Scientist: The target is a bacterial plasmid stabilization protein: MAQVRITDWCKSQKIPRLPTAMLPGFLKKLELLASDPFYGKPLRRDLARYRSVRLGRYRIVYRYQAETDTVWIVTVGIRKAGSRQDVYRELGRLLGGS

The starting antibody Fv, numbered sequentially along each chain, is: VH: QVQLVQSGAEVKKPGSSVKVSCKASGGSISNLVISWVRQAPGQGLEWMGWIDPSRGETNYAQKFQGRVIITADESSNTAYMELNSLKSEDTAVYYCAKMLQENEYYDYDYLFNAFDIWGQGTMVTVSS VL: DIVLTQTPLSLPVSLGDQASISCRSSQSSSIIQELVYGHWYLQKPGQSPKLLIYKVSNRYSGVPDRFSGSGSGTDFTLKISRVEAEDLGVYFCSQTLGWLSITFGAGTKLELK

Computed backbone of the complex, before any changes:
């Protein structure tokens, strides 16, 4: 069983914005990732180190740190291709450092 | 700064309903998360549910799901808790309390936080 | 359901004593530990509860520095370095799991010997 950790940014900025009804499903997905860190699909290009799991119209974005057997939950957000609000576009902007 | 003032004590018969009010001052209720917590005589505290008017959400403890209705009225700056199908074990002091808000701008940190301001309590007695 | 176990349930003291109250959650999952916070309240007879410590170790505004909190969101402790008469009453621990649920311990009565 891998350890599951959640980044401070995700805890403070993203998880509270989930609809209350989705939180039980979110917790179930985190449990699934603890038992199978490779369950999510790998992302591409500048996000290639991350994987994602679907939660309705939301995506849970994480990376697996094999050295410590730890799943890091980095963000959760809406999948809306082409939108500035899209979870993958937002993550790309944050990783750009500006 | 925020103050919460509750309605007066009530005596009710089994099978009836009670609606307790919680009026806010020193701030708008639409900016607060209000929880309801009860305490039976000589007993501990029991969370019943909360309302967050800014998100348009309510959440109820499983024990009270289907029996409790929590509402807020921005025009009167008042939150309400209605408990239906009263039983003698519902005899308790009922408190409203606001969730502590450390960050006023962007974070919903208060959804992981304690209750900093409490109303004075409303005794509800259910007896046949 | 989550159960919070407070220890002790009754704590007789003399004024000036150090006091320690512990709170332990029935939840031990590492995922739950990432999403939970522990809090402490004091209730004096005939009064509403008052917040003392939030998020394990943060003193609420106006709470004297003789009160301190430590531990994790699932196993946390309140210490009073030197008990004063105004500290007597019933202490409740509380745990919040996000916005899903809020649980209270059974209480600890801090009283004079």

Colleague: All structures and outcomes here are computed, so experiments might show something different.

Scientist: What happens with heavy Asp107 to Ser, light Glu34 to Leu and light Val56 to Ala?

Colleague: The variant ranks better and becomes the reference. In CDR-L1, Glu34 forms salt bridges with the target's Arg5 and Lys11; Leu trades them for packing on the strand residues Val4 and Ile6, keeping a backbone hydrogen bond to Lys11. Neither other new residue makes steady contact. A nonpolar side chain may suit that strand, though no replacement is isolated.

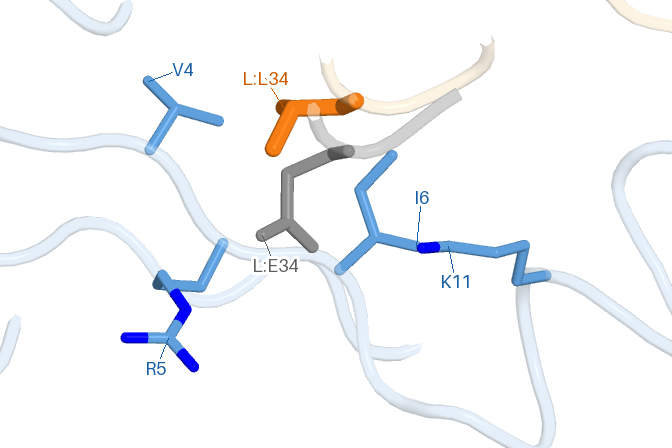
Light Glu34 to Leu near target Val4, Arg5, Ile6 and Lys11, with the old side chain gray, the new one orange and the target blue. Here and below, any dashes link polar atoms that lie close in one sampled model; the text goes by what most predictions agree on, which may be fewer bonds.

Scientist: And light Trp99 to Arg, in CDR-L3?

Colleague: Predicted affinity increases, so Arg is carried forward. Trp packs on the target's Ile15, Pro16, Thr20 and Leu23 and hydrogen-bonds to Thr20, whereas Arg only grazes Pro16 and Thr20. Heavy Tyr108 gains a hydrogen bond to target Arg17, but the contacts hardly explain the improvement.

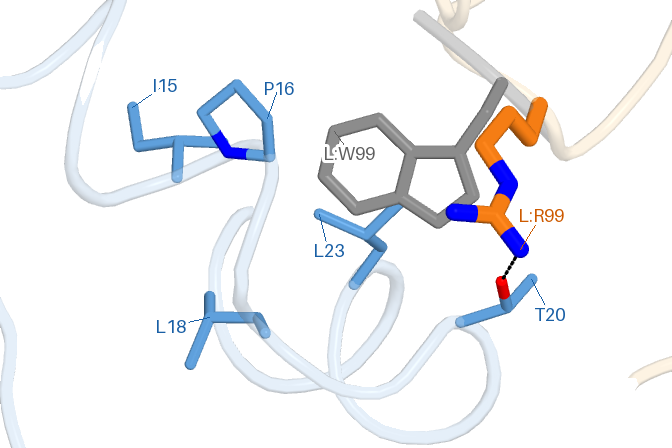
Light Trp99 to Arg beside target Ile15, Pro16, Leu18, Thr20 and Leu23.

Scientist: What about heavy Met99 to Asp with light Gly98 to Tyr?

Colleague: The pair comes out ahead in the prediction and is kept. Heavy position 99, in CDR-H3, makes no steady contact either way. In CDR-L3, Tyr covers the target's Ile15 and Leu23, which Gly does not. Neighboring light Arg99 now packs on target Thr20 and Leu23 and hydrogen-bonds to the Leu18 backbone. The ring plausibly fills a hydrophobic gap.

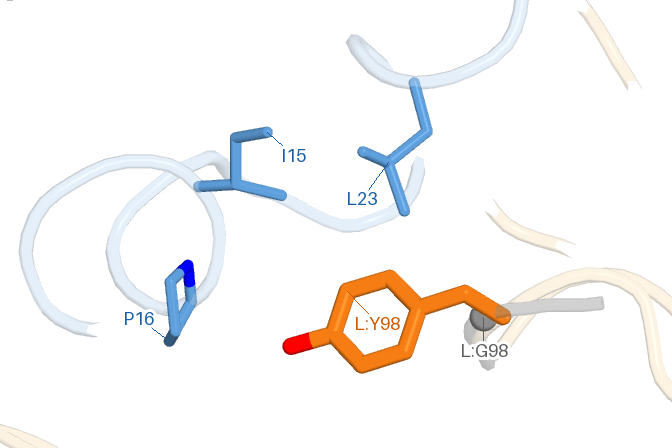
Light Gly98 to Tyr with target Ile15, Pro16 and Leu23.

Scientist: Suppose we take heavy Glu57 to Leu and light Leu97 to Trp.

Colleague: That ranks far worse, and the reference stands. Glu57, in CDR-H2, hydrogen-bonds to the side chain and backbone of target Thr20, which a Leu side chain cannot do. Leu97, in CDR-L3, only brushes target Leu27. The variant cannot be placed reliably, so its contacts are unknown and either replacement could be responsible.

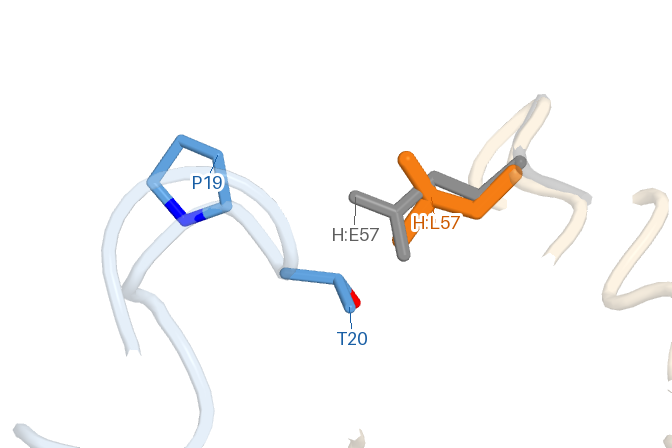
Heavy Glu57 to Leu near target Pro19 and Thr20, with the variant laid onto the earlier design's pose.

Scientist: How do heavy Tyr105 to Trp, heavy Ser107 to Tyr and light Tyr98 to Phe fare?

Colleague: Their predicted effect is negative, so none is kept. Neither new CDR-H3 ring settles against the target. Phe98 retains the packing on target Ile15 and Leu23 and adds Pro16, while light Arg99 stops packing on Thr20. No clear cause emerges.

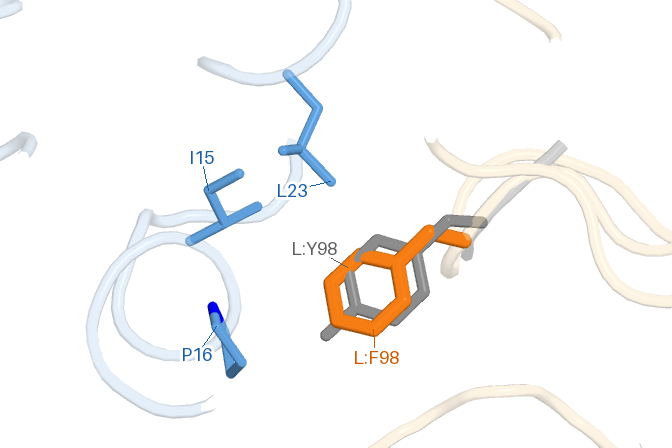
Light Tyr98 to Phe against target Ile15, Pro16 and Leu23.

Scientist: And heavy Tyr106 to Asp, light Ile31 to Trp and light Tyr98 to Ala?

Colleague: The variant falls far behind in the prediction and is dropped. Ala98 loses target Ile15 and scarcely reaches Leu23, probably leaving that hydrophobic patch poorly covered. Trp31, in CDR-L1, meets the same target residues as Ile: Val4, Leu27, Leu30 and Glu31. Heavy position 106 stays marginal. The bulkier Trp could also contribute to the loss.

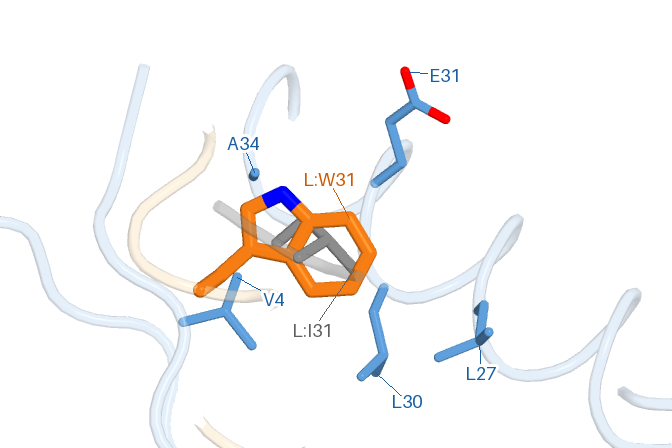
Light Ile31 to Trp among target Val4, Leu27, Leu30, Glu31 and Ala34.

Scientist: What comes of heavy Tyr110 to Asp with light Leu34 to Tyr?

Colleague: Predicted affinity decreases sharply, so both are discarded. In CDR-H3, Asp loses the packing of Tyr110 on target Pro16. Tyr34 leaves the target's Val4 and Ile6 to pack on and hydrogen-bond with Arg5, and light Ile31 loses Leu27. The new polar contact seems not to repay the lost hydrophobic packing.

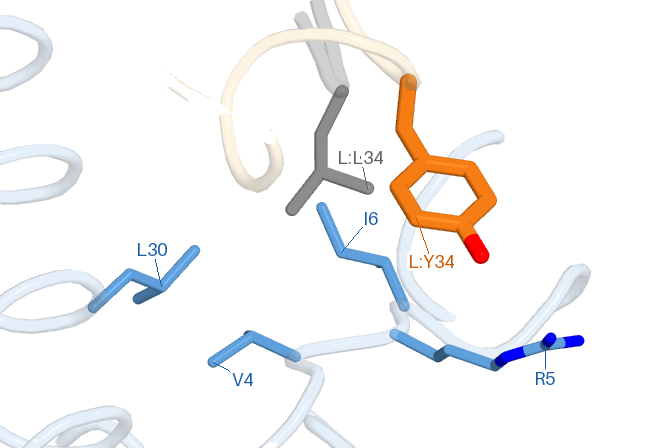
Light Leu34 to Tyr near target Val4, Arg5, Ile6 and Leu30.

Scientist: What does heavy Glu57 to His do alone?

Colleague: It ranks worse, and Glu stays. His loses the hydrogen bonds to target Thr20. Heavy Trp50 also comes off Thr20, and heavy Arg55 loses its bond to the Pro16 backbone. This suggests that the carboxylate helps anchor CDR-H2.

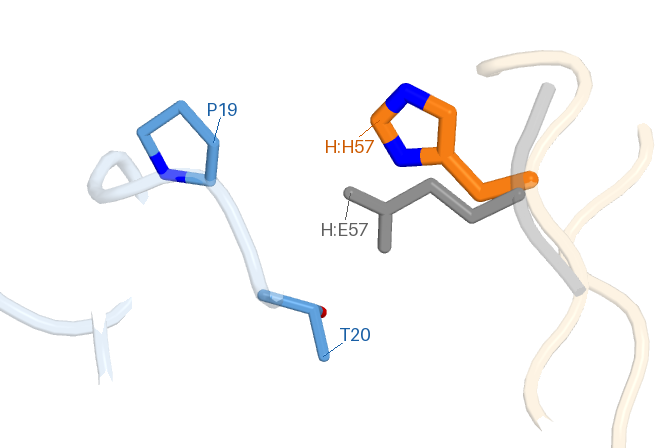
Heavy Glu57 to His beside target Pro19 and Thr20.

Scientist: And light Ile32 to Lys, in CDR-L1?

Colleague: It is computed to be favorable and joins the reference. Ile has no steady target contact, and Lys only skims Leu27. A positive charge near the target's Glu31 might help, but no salt bridge appears, so the reason is uncertain.

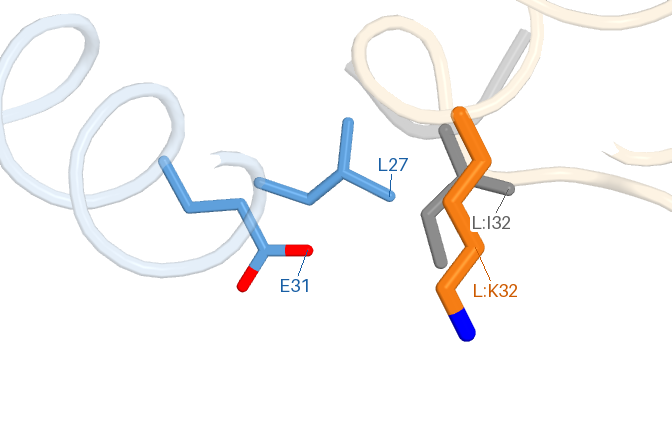
Light Ile32 to Lys near target Leu27 and Glu31.

Scientist: What about heavy Tyr108 to Met together with light Ile31 to Leu?

Colleague: The predicted effect is strongly negative, leaving the reference unchanged. In CDR-H3, Met keeps target Pro16 but loses Arg17. Leu31 keeps the target's Val4, Leu30 and Glu31 but loses Leu27. Both remain hydrophobic, so shape probably matters at one or both sites.

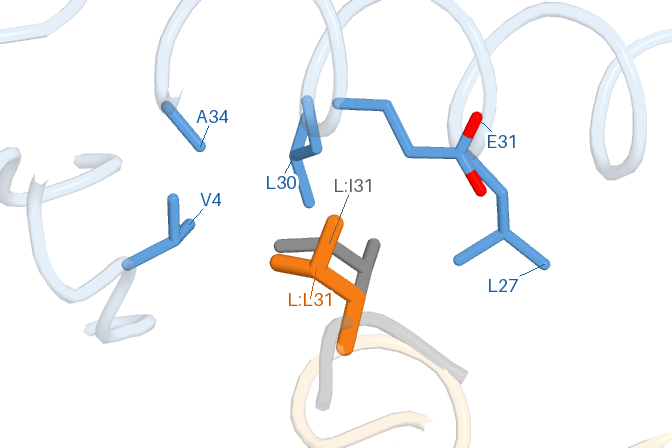
Light Ile31 to Leu among target Val4, Leu27, Leu30, Glu31 and Ala34.

Scientist: How does light Leu100 to Trp, in CDR-L3, compare?

Colleague: It ranks far worse, so Leu remains. Leu rests on the target's helical Leu23 and Pro24, while Trp holds only Pro24. Light Arg99 loses its bond to the Leu18 backbone, and both it and heavy Glu57 stop packing on Thr20. The large ring likely disturbs its neighbors' fit.

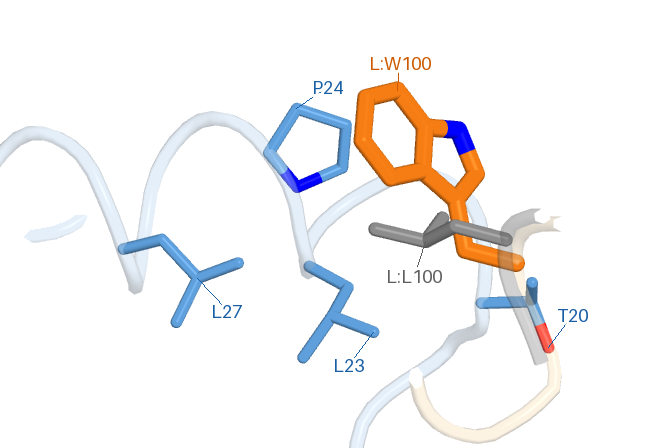
Light Leu100 to Trp with target Thr20, Leu23, Pro24 and Leu27.

Scientist: And light Leu35 to Phe with light Val36 to Leu, both in CDR-L1?

Colleague: Predicted affinity increases, making this the reference. Leu35 lies against target Lys11, whereas Phe reaches Ile6, Ile15 and Leu27, a nonpolar cluster well suited to a ring. Light Ser29 gains a hydrogen bond to target Glu31, and light Arg99 gains bonds to Thr20 and the Ile15 backbone, although light Leu34 loses Ile6 and Lys11. Position 36 makes no steady contact, so Phe is the likelier contributor.

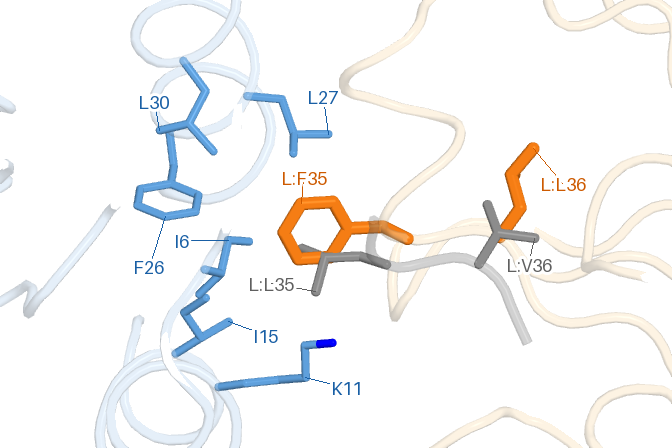
Light Leu35 to Phe and light Val36 to Leu near target Ile6, Lys11, Ile15, Phe26, Leu27 and Leu30.

Scientist: What follows from heavy Glu57 to Asp, heavy Asp109 to Gly and heavy Tyr110 to Lys?

Colleague: The variant ranks about level, and the reference is retained. Asp57 still hydrogen-bonds to target Thr20, though without the backbone bond or packing of Glu. In CDR-H3, Asp109 only brushes target Pro16 and Tyr110 now has no steady contact; neither successor engages the target. Keeping a carboxylate at 57 may be enough.

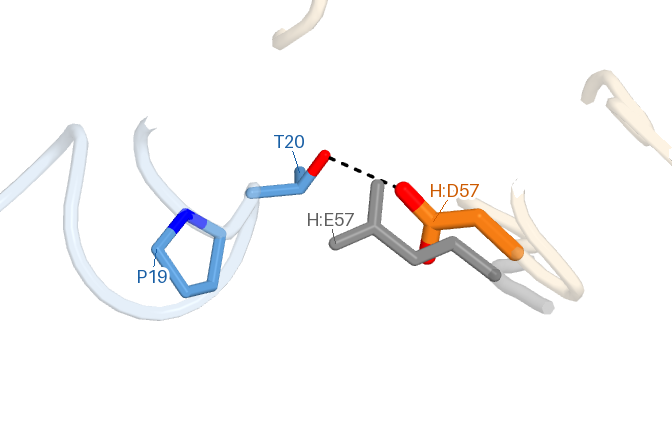
Heavy Glu57 to Asp beside target Pro19 and Thr20.

Scientist: And light Ser29 to Ile, in CDR-L1?

Colleague: It is computed to be unfavorable, so Ser stays. Ile cannot supply the hydroxyl's hydrogen bond to target Glu31 and finds no other partner. Light Leu34 and Phe35 gain packing on target Ile6 and Phe26 respectively, apparently too little to compensate.

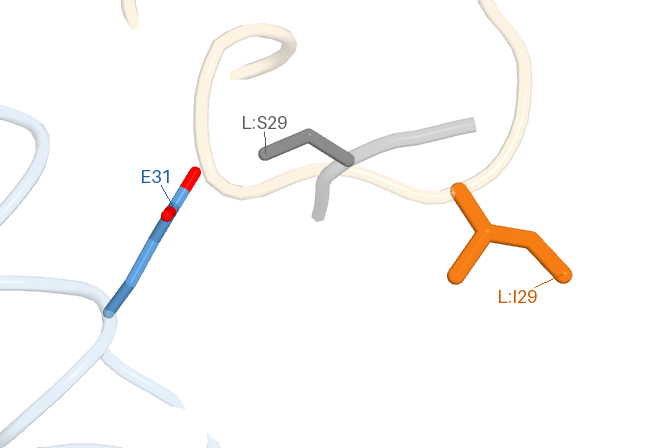
Light Ser29 to Ile near target Glu31.

Scientist: What about light Leu100 to Gln?

Colleague: Predicted affinity is essentially unchanged, and Leu is retained. Gln packs on target Leu23 and Pro24 just as Leu does. Taken with the Trp variant, this suggests size matters more than polarity here.

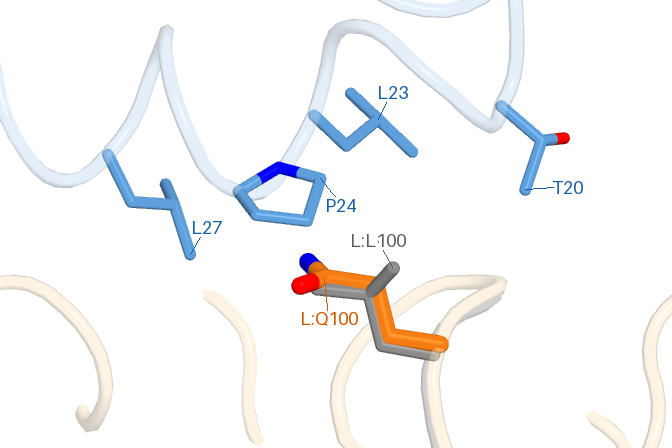
Light Leu100 to Gln with target Thr20, Leu23, Pro24 and Leu27.

Scientist: And light Arg99 to Gly?

Colleague: It comes out behind in the prediction and is not kept. In this reference, Arg hydrogen-bonds to target Thr20 and the backbone of Ile15, Pro16 and Leu18, and packs on Thr20 and Leu23. Gly loses all of that. A long side chain with several donors seems suited to these backbone carbonyls.

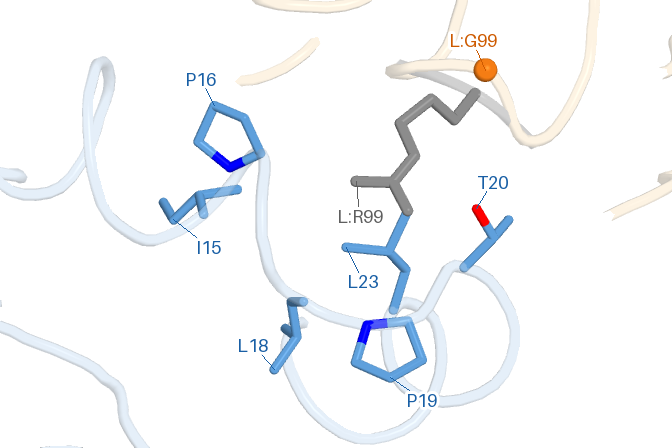
Light Arg99 to Gly beside target Ile15, Pro16, Leu18, Pro19, Thr20 and Leu23.

Scientist: Which design is best overall?

Colleague: The variant that introduces light Phe35 and Leu36, which ranks far better than the start and has a confidently predicted interface. It also carries heavy Asp99 and Ser107, and light Lys32, Leu34, Ala56, Tyr98 and Arg99. Its sequence is: VH: QVQLVQSGAEVKKPGSSVKVSCKASGGSISNLVISWVRQAPGQGLEWMGWIDPSRGETNYAQKFQGRVIITADESSNTAYMELNSLKSEDTAVYYCAKDLQENEYYSYDYLFNAFDIWGQGTMVTVSS VL: DIVLTQTPLSLPVSLGDQASISCRSSQSSSIKQLFLYGHWYLQKPGQSPKLLIYKASNRYSGVPDRFSGSGSGTDFTLKISRVEAEDLGVYFCSQTLYRLSITFGAGTKLELK

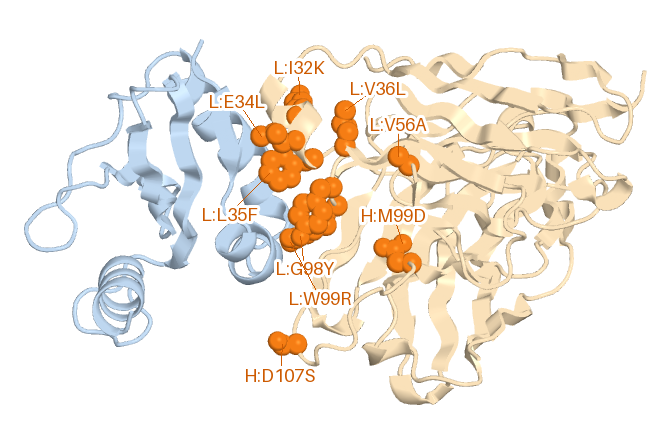
The final complex, with the target pale blue, the binder pale orange and side chains that differ from the start as orange spheres.

Scientist: So what does this target want from a binder?

Colleague: The predictions favor hydrophobic cover over the target's Val4, Ile6, Ile15, Leu23, Leu27 and Leu30, supplied by light Ile31, Leu34, Phe35 and Tyr98, with heavy Tyr108 on Pro16 and Arg17. Several of those preferences rest on combined replacements.

They also favor well-placed polar groups: light Arg99 and heavy Arg55 on the target backbone around Pro16, an acid at heavy 57 for Thr20 beside the ring of heavy Trp50, and light Ser29 for Glu31. Lys is preferred to Ile at light 32, and light 100 accepts a medium side chain such as Leu or Gln. They disfavor Trp at light 100 and losing the hydrogen bonds at heavy 57, light 29 or light 99.